The target was an EfeO-type cupredoxin-like domain-containing protein from unclassified Nitrospira.

Target sequence: MRMLRALCAGLFLMQAGCGHGVAGSDAPPVREIRIADAVKPDPMFANLGEEIRWTNARSAPVRIGFLTMRLLDELSCEQGVKTLFGEVNDLITIPPGGSISLCFGRAGELKYNVWFEPQNPRGLISPTATVRIEARG

Starting binder sequence: SKEERLKIMMKKFKEILEKIRKGEVDYEALAELLDKMTLKEVIEAYKYHMKNASKLKEEDAERVKQILFTLFMIAEEKEAQ

Computed backbone of the complex, before any changes:
Amino acid sequence: MRMLRALCAGLFLMQAGCGHGVAGSDAPPVREIRIADAVKPDPMFANLGEEIRWTNARSAPVRIGFLTMRLLDELSCEQGVKTLFGEVNDLITIPPGGSISLCFGRAGELKYNVWFEPQNPRGLISPTATVRIEARG
Amino acid sequence: SKEERLKIMMKKFKEILEKIRKGEVDYEALAELLDKMTLKEVIEAYKYHMKNASKLKEEDAERVKQILFTLFMIAEEKEAQ
């Protein structure tokens, strides 16, 4: 009986399951959104699974607040996001020169705002911006 | 009591949010209310209204969330001071 080969077959199946995270030789494009005096581009167009990266080009921290909760329930990636209790927070601080990234597993329209002066109740807030996430086909 | 105070504060939030649904944002009332609330009270009101915002029409929920985010950030800053 080949117990070692059965273990290798099981390990192969687990490795095949982990193969989802193997970066292909052709990585999908990063959809970059720059936060400076405005949020650009707006709207942003992306496909499912593409990385959407918000970069804070300001010299002070900003906050980004996601208005569309149903998309945050199904993320395939997240970077630079601190979560309460291990969840993606829908209100995220981006330090000066920093960035955050999200990859969505569900198609839809993500709406959000950026607070340029988050401690000021009358501080500058971006117009509501949009990311349109389309199904792959 | 603290629970009665919280109920009063949540009622005041609800009144302000109802005006937001009608397209009226009273920033003076929001600022005044926030000055009287502890961080814990703001967090409780935030959680309550965020949960109920998911039950609103999308446009109404978006407006409500924008204000709730602002209030939460101000409360965090006050606590850090």

Nothing here was tested at the bench: the structures, and every effect on binding, are a model's predictions.

## Candidate 1: K65Y

The first change replaced the lysine at position 65 of the binder with tyrosine. K65 sat on helix 4, the binder's last helix, where its side chain hydrogen-bonded to the backbone of the target's L67 and lay against that same leucine. The change exchanged a long, positively charged chain for a bulky aromatic ring with no charge.

The candidate was predicted to bind far worse than the starting design, which therefore remained the incumbent. The model could not place Y65 with any confidence, so no new contacts can be described. The likely reason is that tyrosine could not replace lysine's long, charged side chain beside this loop of the target.

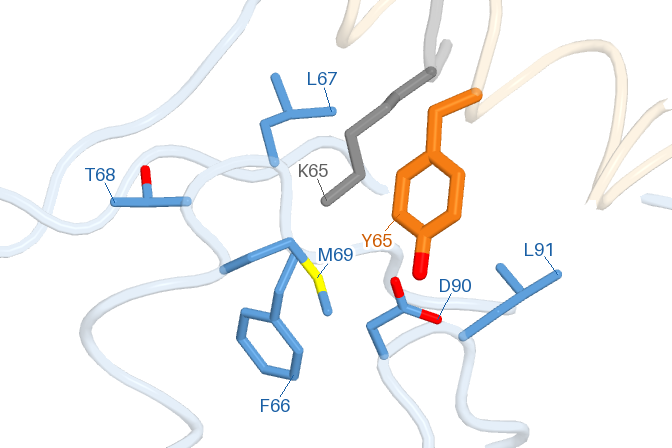
K65Y, with the old side chain in gray, the new one in orange and the target's residues, among them F66, L67, M69 and D90, in blue; the variant is laid onto the earlier design's pose. The close-ups each come from a single predicted structure, whose polar contacts are dashed; the discussion ignores those that don't recur across predictions.

## Candidate 2: F72L

Position 72 lay further along helix 4, where the binder's F72 packed against the target's L91. The change to leucine kept the side chain hydrophobic but made it smaller and removed the aromatic ring.

By the model, this candidate was far more likely to bind than the starting design, and it became the incumbent. L72 still packed on L91 and now also met the target's L84 and V88. Elsewhere, the binder's I43 gained packing on E87 and E76 gained packing on F85. Some contacts were lost: T70 no longer hydrogen-bonded to W115, M73 no longer touched L91, and E77 no longer packed on Q119. A plausible reading is that a compact aliphatic side chain suited this patch of leucine and valine better than a large ring did.

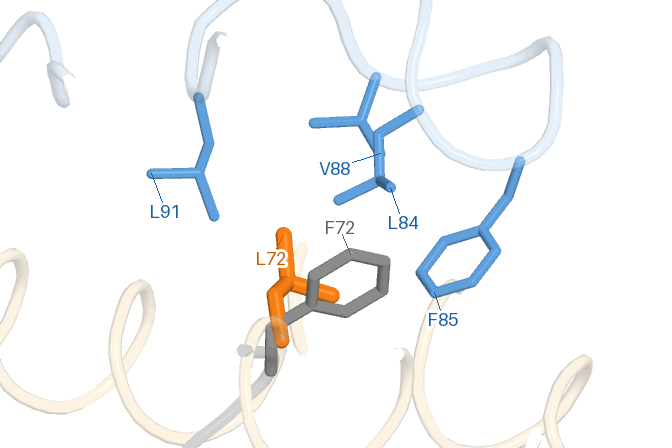
F72L beside the target's L84, F85, V88 and L91.

## Candidate 3: I74E/E76N

Two changes on helix 4 were made together. The binder's I74 packed on the target's P121, and glutamate would put a negative charge there. E76 formed a salt bridge with R63 and packed on L84 and F85; asparagine is shorter and carries no charge.

The pair was predicted to destabilize the complex severely, and the incumbent was kept. Neither new side chain could be positioned reliably. Placing a charge against a proline and giving up the partner of R63 could each have done harm, but the candidate does not show which change mattered more.

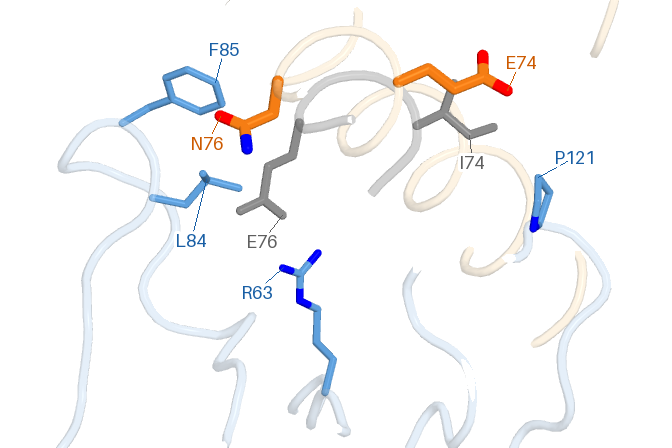
I74E and E76N, with the target's R63, L84, F85 and P121.

## Candidate 4: M73H

M73, also on helix 4, was a flexible hydrophobic residue packed on the target's R63, W115 and P118. Histidine is more polar and its ring is stiffer.

This candidate scored far below the incumbent, which stayed in place. The model gave no trustworthy position for H73. The result suggests that the surface around W115 and P118 favored methionine's greasy, adaptable chain over a polar ring.

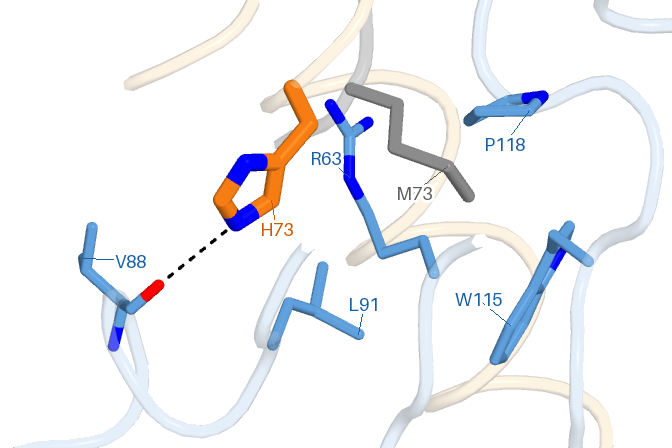
M73H near the target's R63, V88, L91, W115 and P118.

## Candidate 5: L39V/F69D

This candidate joined a change on helix 3 to one on helix 4. The binder's L39 packed on the target's F85, and valine would be a slightly shorter hydrophobic residue. F69 packed on G65, F66, D90, L91 and W115, and aspartate would replace its large ring with a small, negatively charged group.

The modelled interface deteriorated greatly, and the incumbent was unchanged. Neither V39 nor D69 settled into a dependable pose. Putting a charge among largely hydrophobic target residues is the more obvious liability, although the changes were made together and their effects cannot be separated here.

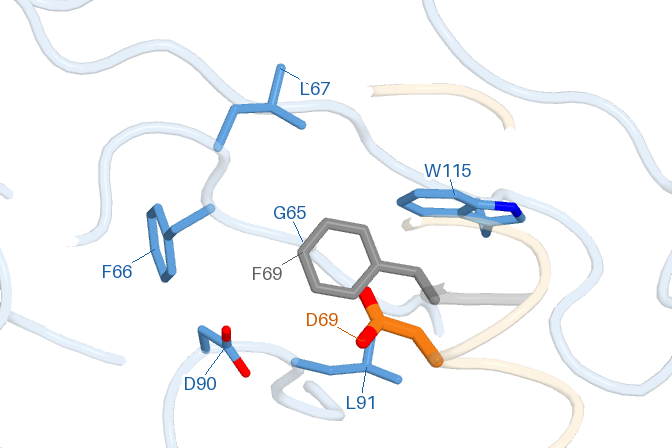
F69D beside the target's G65, F66, D90, L91 and W115, with the variant laid onto the earlier design's pose.

## Candidate 6: K47H/E62M

Again helix 3 and helix 4 were changed together. The binder's K47 formed a salt bridge with the target's E87. E62 formed one with K111, hydrogen-bonded to T128 and packed on L67. Histidine would be a shorter, less strongly basic group at 47, and methionine would be an uncharged, hydrophobic one at 62.

The candidate was predicted to bind better than the incumbent and took its place. H47 now hydrogen-bonded to the backbone of E87, while M62 packed on L67 and K111. M73 regained packing on L91, but I43 lost its contact with F85 and K65 lost its hydrogen bond to the backbone of L67. Methionine's hydrophobic chain may have suited L67, but the gain belongs to the pair, and the exchange of contacts does not fully account for it.

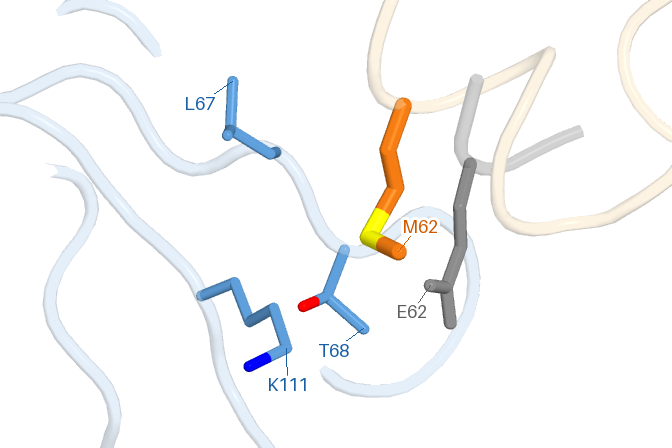
E62M near the target's L67, T68 and K111, with the old binder laid onto the new pose.

## Candidate 7: Y46F

On helix 3, the binder's Y46 packed on the target's V88 and hydrogen-bonded to D90. Phenylalanine would keep the aromatic ring and remove only the hydroxyl group.

By the model, the candidate was far less likely to bind, so the incumbent remained. F46 still packed on V88, but the hydrogen bond to D90 was gone. Since the ring kept its contact, the loss of the hydroxyl's polar partnership with D90 is the probable cause.

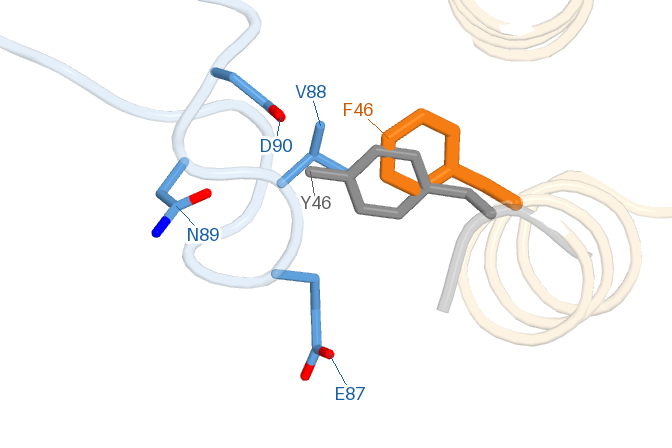
Y46F with the target's E87, V88, N89 and D90.

## Candidate 8: E58M/K65V

Both changes fell on helix 4. The binder's E58 had no steady contact with the target. K65, in the incumbent, hydrogen-bonded to the backbone of F66, packed on L67 and M69, and formed a salt bridge with D90. Methionine would remove the charge at 58, and valine would leave a short hydrophobic stub at 65.

The candidate was predicted to bind far worse, and the incumbent was retained. No reliable placement emerged for either new residue. Valine cannot form a salt bridge with D90, which probably contributed, although the accompanying change at 58 keeps this from being a clean test.

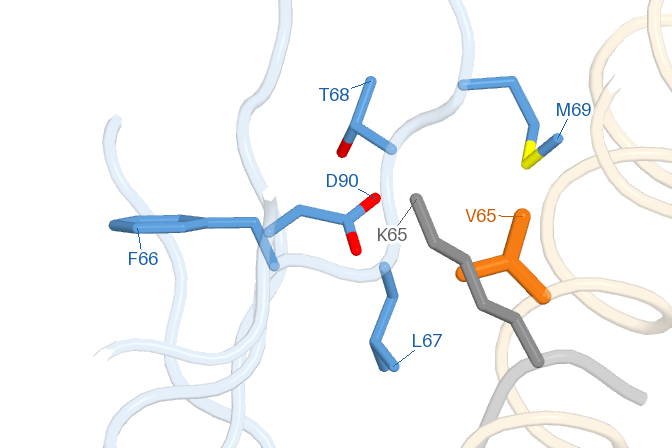
K65V beside the target's F66, L67, M69 and D90, with the variant laid onto the earlier design's pose.

## Candidate 9: F69S

Here position 69 was changed alone. In the incumbent, F69 packed on the target's G65, F66, L67, D90, L91 and W115. Serine is small and polar, with no ring to fill the same space.

The change was predicted to destabilize the complex strongly, leaving the incumbent as it was. The model found no convincing position for S69. The likely explanation is the loss of a large hydrophobic surface that serine could not replace.

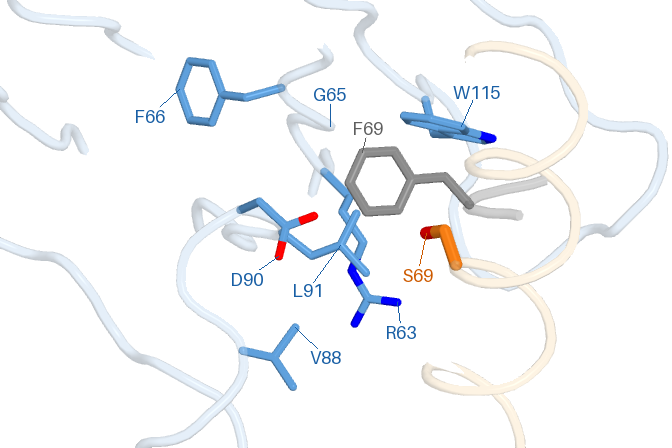
F69S among the target's G65, F66, D90, L91 and W115.

## Candidate 10: M73E

The binder's M73 now packed on the target's R63, L91 and W115. Glutamate would bring a negative charge close to the positively charged R63, at the price of methionine's hydrophobic character.

The candidate scored far below the incumbent, which was kept. E73 did form a salt bridge with R63, but the binder adopted a different pose and the packing on L91 and W115 was gone. It appears that one favorable charge pair did not make up for the lost hydrophobic contact.

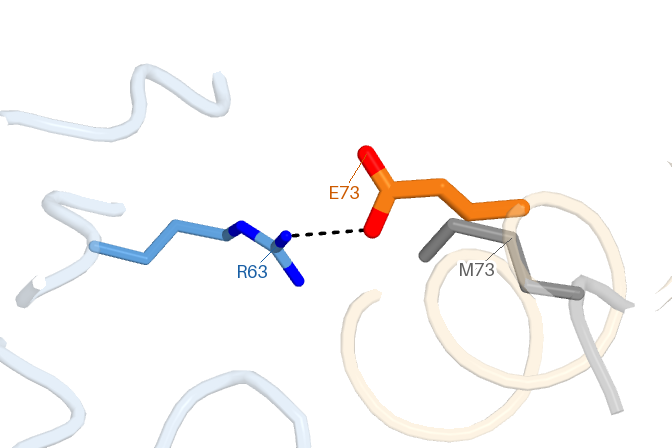
M73E and the target's R63, with the old binder laid onto the new pose.

## Candidate 11: E79A

E79 lay near the end of helix 4 and made no steady contact with the target. Alanine would remove its charge and most of its side chain.

The model predicted essentially unchanged binding, and the incumbent was not replaced. A79 made no steady contact either, which fits a position outside the working interface.

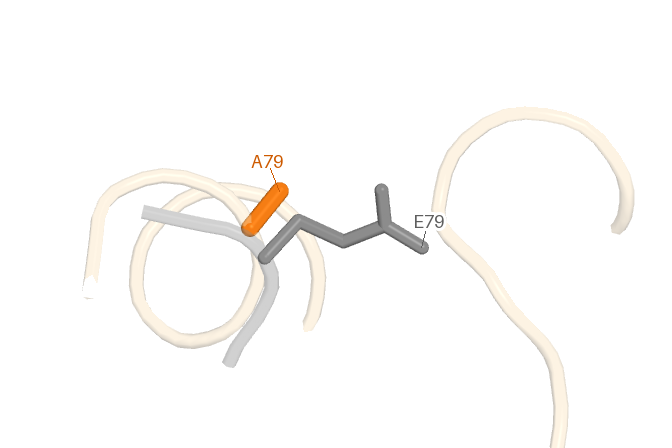
E79A, with no target residue close enough to be drawn.

## Candidate 12: E76Q

The binder's E76 formed a salt bridge with the target's R63. Glutamine has nearly the same size and shape but no charge.

The candidate scored level with the incumbent, which stayed. Q76 hydrogen-bonded to R63 and packed on F85. A polar interaction with the arginine, together with that packing, may have compensated for the missing charge.

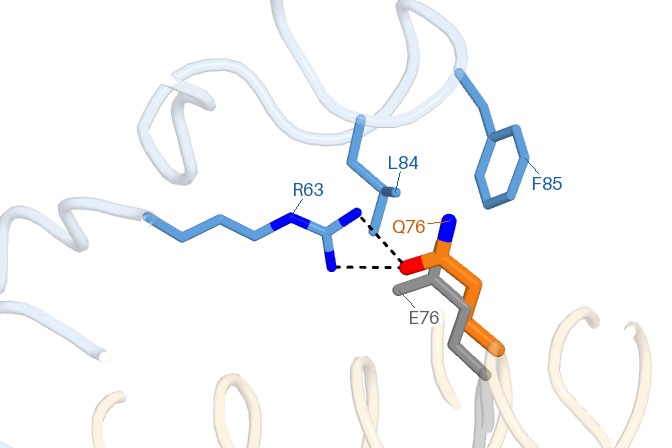
E76Q with the target's R63, L84 and F85.

## Candidate 13: K65Y/F69I

Two helix 4 residues were changed at once. The binder's K65 hydrogen-bonded to the backbone of F66, packed on L67 and M69, and paired with D90; tyrosine would again replace it. F69 packed on G65, F66, L67, D90, L91 and W115, and isoleucine would keep the hydrophobic character but lose the ring.

The modelled interface deteriorated sharply, so the incumbent stood. Neither replacement had a pose worth interpreting. The loss of lysine's charge is a likely contributor, in line with the earlier K65Y result, but how well isoleucine alone would serve at 69 remains unknown.

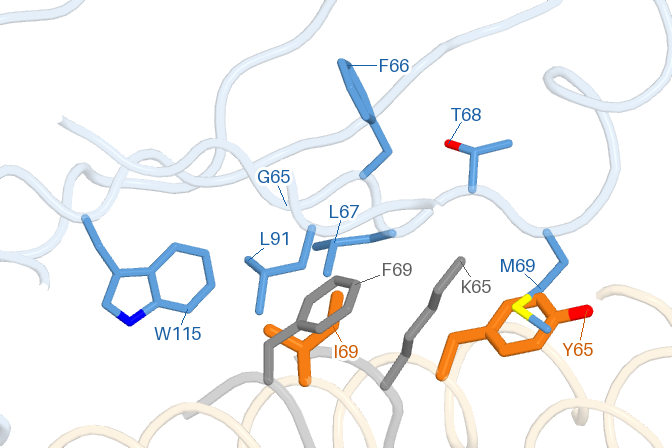
K65Y and F69I near the target's F66, L67, M69, L91 and W115, with the variant laid onto the earlier design's pose.

## Candidate 14: E76Y

Position 76 was changed once more, from the glutamate that formed a salt bridge with the target's R63 to tyrosine, a large aromatic residue without a charge.

Predicted binding was about the same, and the incumbent kept its place. Y76 packed on R63, L84 and F85. Nearby, the binder's I43 gained packing on F85, and E77 formed a salt bridge with R63. The broad ring and the new charge pair may together have offset the loss of E76.

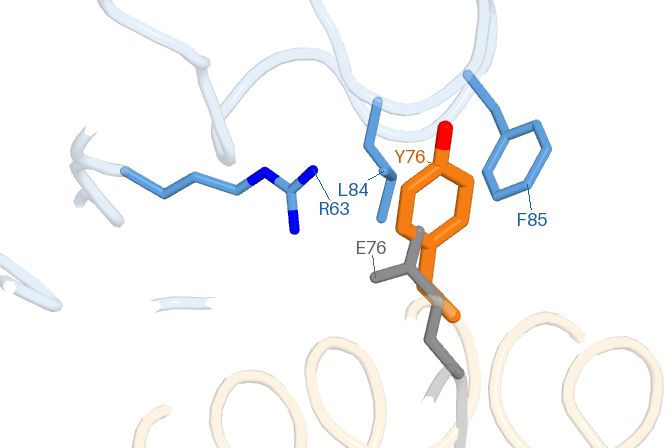
E76Y against the target's R63, L84 and F85.

## Candidate 15: L71H

L71 was on helix 4 but had no steady contact with the target. Histidine would replace a hydrophobic side chain with a more polar one.

The complex was predicted to be more stable than the incumbent's, and this candidate became the new incumbent. H71 itself made only marginal contact with the target's R122. Other changes were more visible: the binder's D35 formed a salt bridge with R122, and T70 hydrogen-bonded to W115 and packed on P121, while Q66 lost its packing on L67. These shifts may have helped, but the contacts do not make clear how the histidine brought them about.

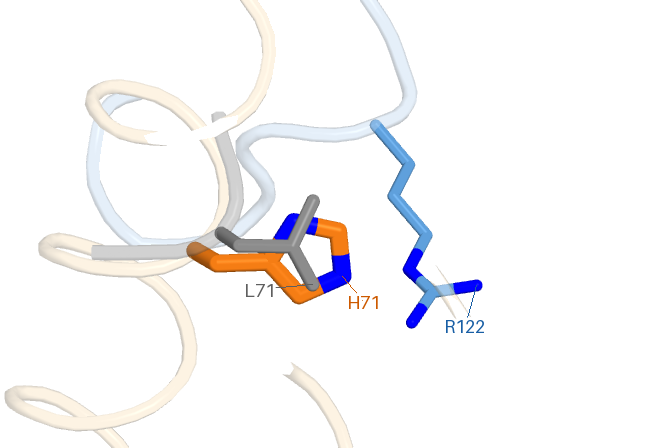
L71H and the target's R122.

## Candidate 16: T70I

The binder's T70, on helix 4, hydrogen-bonded to the target's W115 and packed on P121. Isoleucine would give up the hydroxyl for a larger hydrophobic side chain.

By the model, the candidate was neither more nor less likely to bind, and the incumbent was retained. I70 packed on W115, P121 and I125; Q66 regained packing on L67, and E77 lost its packing on Q119. Extra hydrophobic contact probably balanced the missing hydrogen bond.

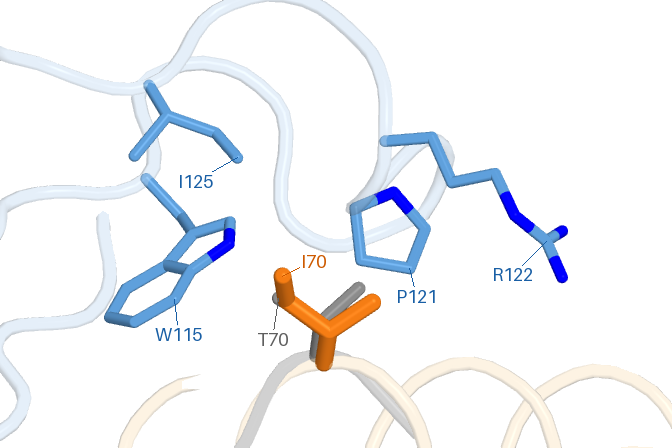
T70I with the target's W115, P121, R122 and I125.

## Candidate 17: Q66R/E76Y

Both changes were on helix 4. The binder's Q66 hydrogen-bonded to the target's N113 and packed on it; arginine would be longer and positively charged. E76 formed a salt bridge with R63 and packed on F85, and tyrosine was tried there again.

The pair scored close to the incumbent, which remained in place. R66 packed on N113 and W115, and Y76 on L84 and F85. L72 gained packing on F85, while M73 lost P118. New packing may have made up for the lost polar contacts, though the separate effect of Q66R cannot be read from this pair.

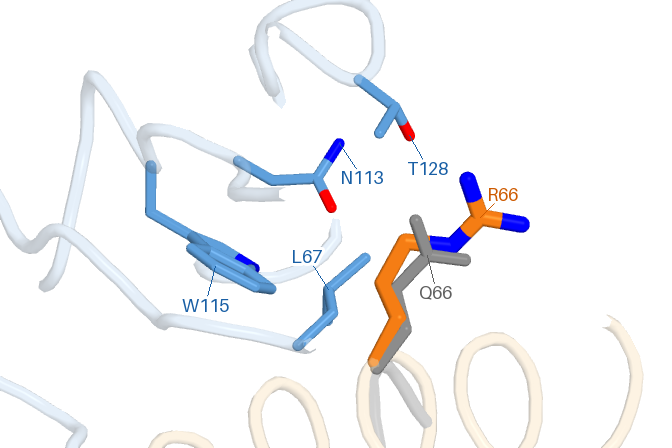
Q66R near the target's L67, N113, W115 and T128.

## Candidate 18: F69K

The last change returned to F69, packed on the target's G65, F66, L67, D90, L91 and W115. Lysine is long enough to reach outward, but it has a charged end and no ring.

It was predicted to bind far worse, and the incumbent held. The binder took up a different pose in which K69 packed only on L91. Lysine's charged, flexible chain was probably a poor substitute for an aromatic ring in this largely hydrophobic setting.

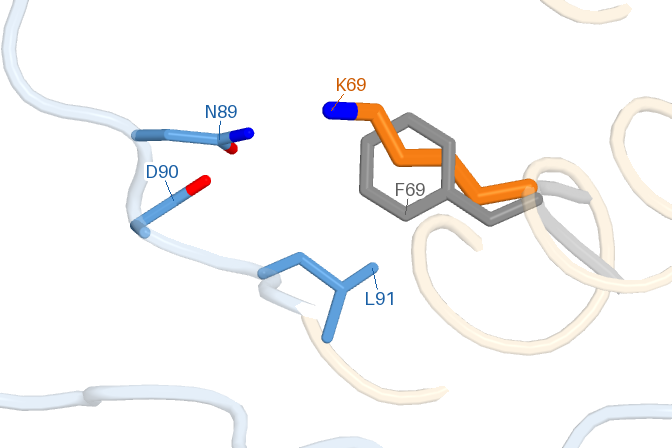
F69K with the target's N89, D90 and L91, with the old binder laid onto the new pose.

## The best design

The best design overall was the incumbent established by L71H, which also carried F72L and K47H/E62M. It was predicted to bind far better than the starting design, with a confidently modelled interface.

Final binder sequence: SKEERLKIMMKKFKEILEKIRKGEVDYEALAELLDKMTLKEVIEAYHYHMKNASKLKEEDAMRVKQILFTHLMIAEEKEAQ

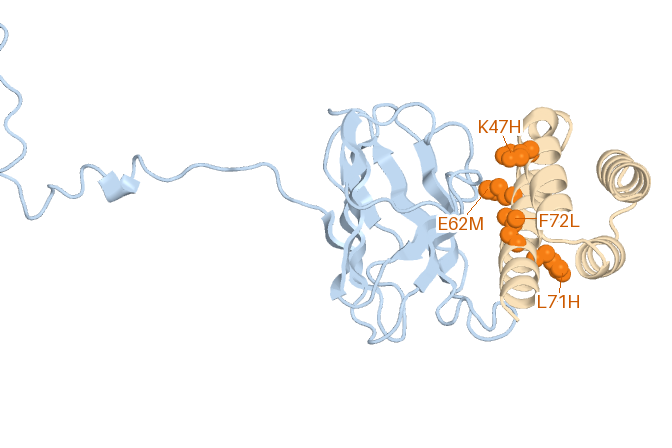
The whole final complex, with the target in pale blue, the binder in pale orange, and the side chains that differ from the start (H47, M62, H71 and L72) as orange spheres.

## What this target wants from a binder

The predictions favored a hydrophobic core on helix 4, framed by a few specific polar contacts. At position 69 they favored phenylalanine, set among the target's F66, L67, L91 and W115. Serine and lysine each failed there alone; aspartate and isoleucine failed only alongside other changes, so their own effects are less certain. Position 73 favored methionine against L91, W115 and P118, and even a glutamate that paired with R63 was a poor exchange. Position 72 favored leucine over phenylalanine, beside V88 and L91.

The polar contacts near D90 also mattered. Tyrosine at 46 was favored for its hydroxyl as well as its ring. Lysine at 65 was favored for its reach and charge: tyrosine failed there alone, and valine failed in a pair.

Other positions were more forgiving. Position 76, facing R63 and F85, accepted glutamate, glutamine or tyrosine, while asparagine failed only together with I74E. Position 70 accepted threonine or isoleucine, and position 79 appeared free to vary. Methionine at 62 and histidine at 47 were favored as a pair, and histidine at 71 was favored for reasons the contacts leave unclear.

For a new binder, the predictions favor keeping the aromatic residue at 69, the methionine at 73, and the D90 partners at 46 and 65. They advise against placing charged or small polar groups in the hydrophobic center, and suggest exploring variation at the tolerant positions around it.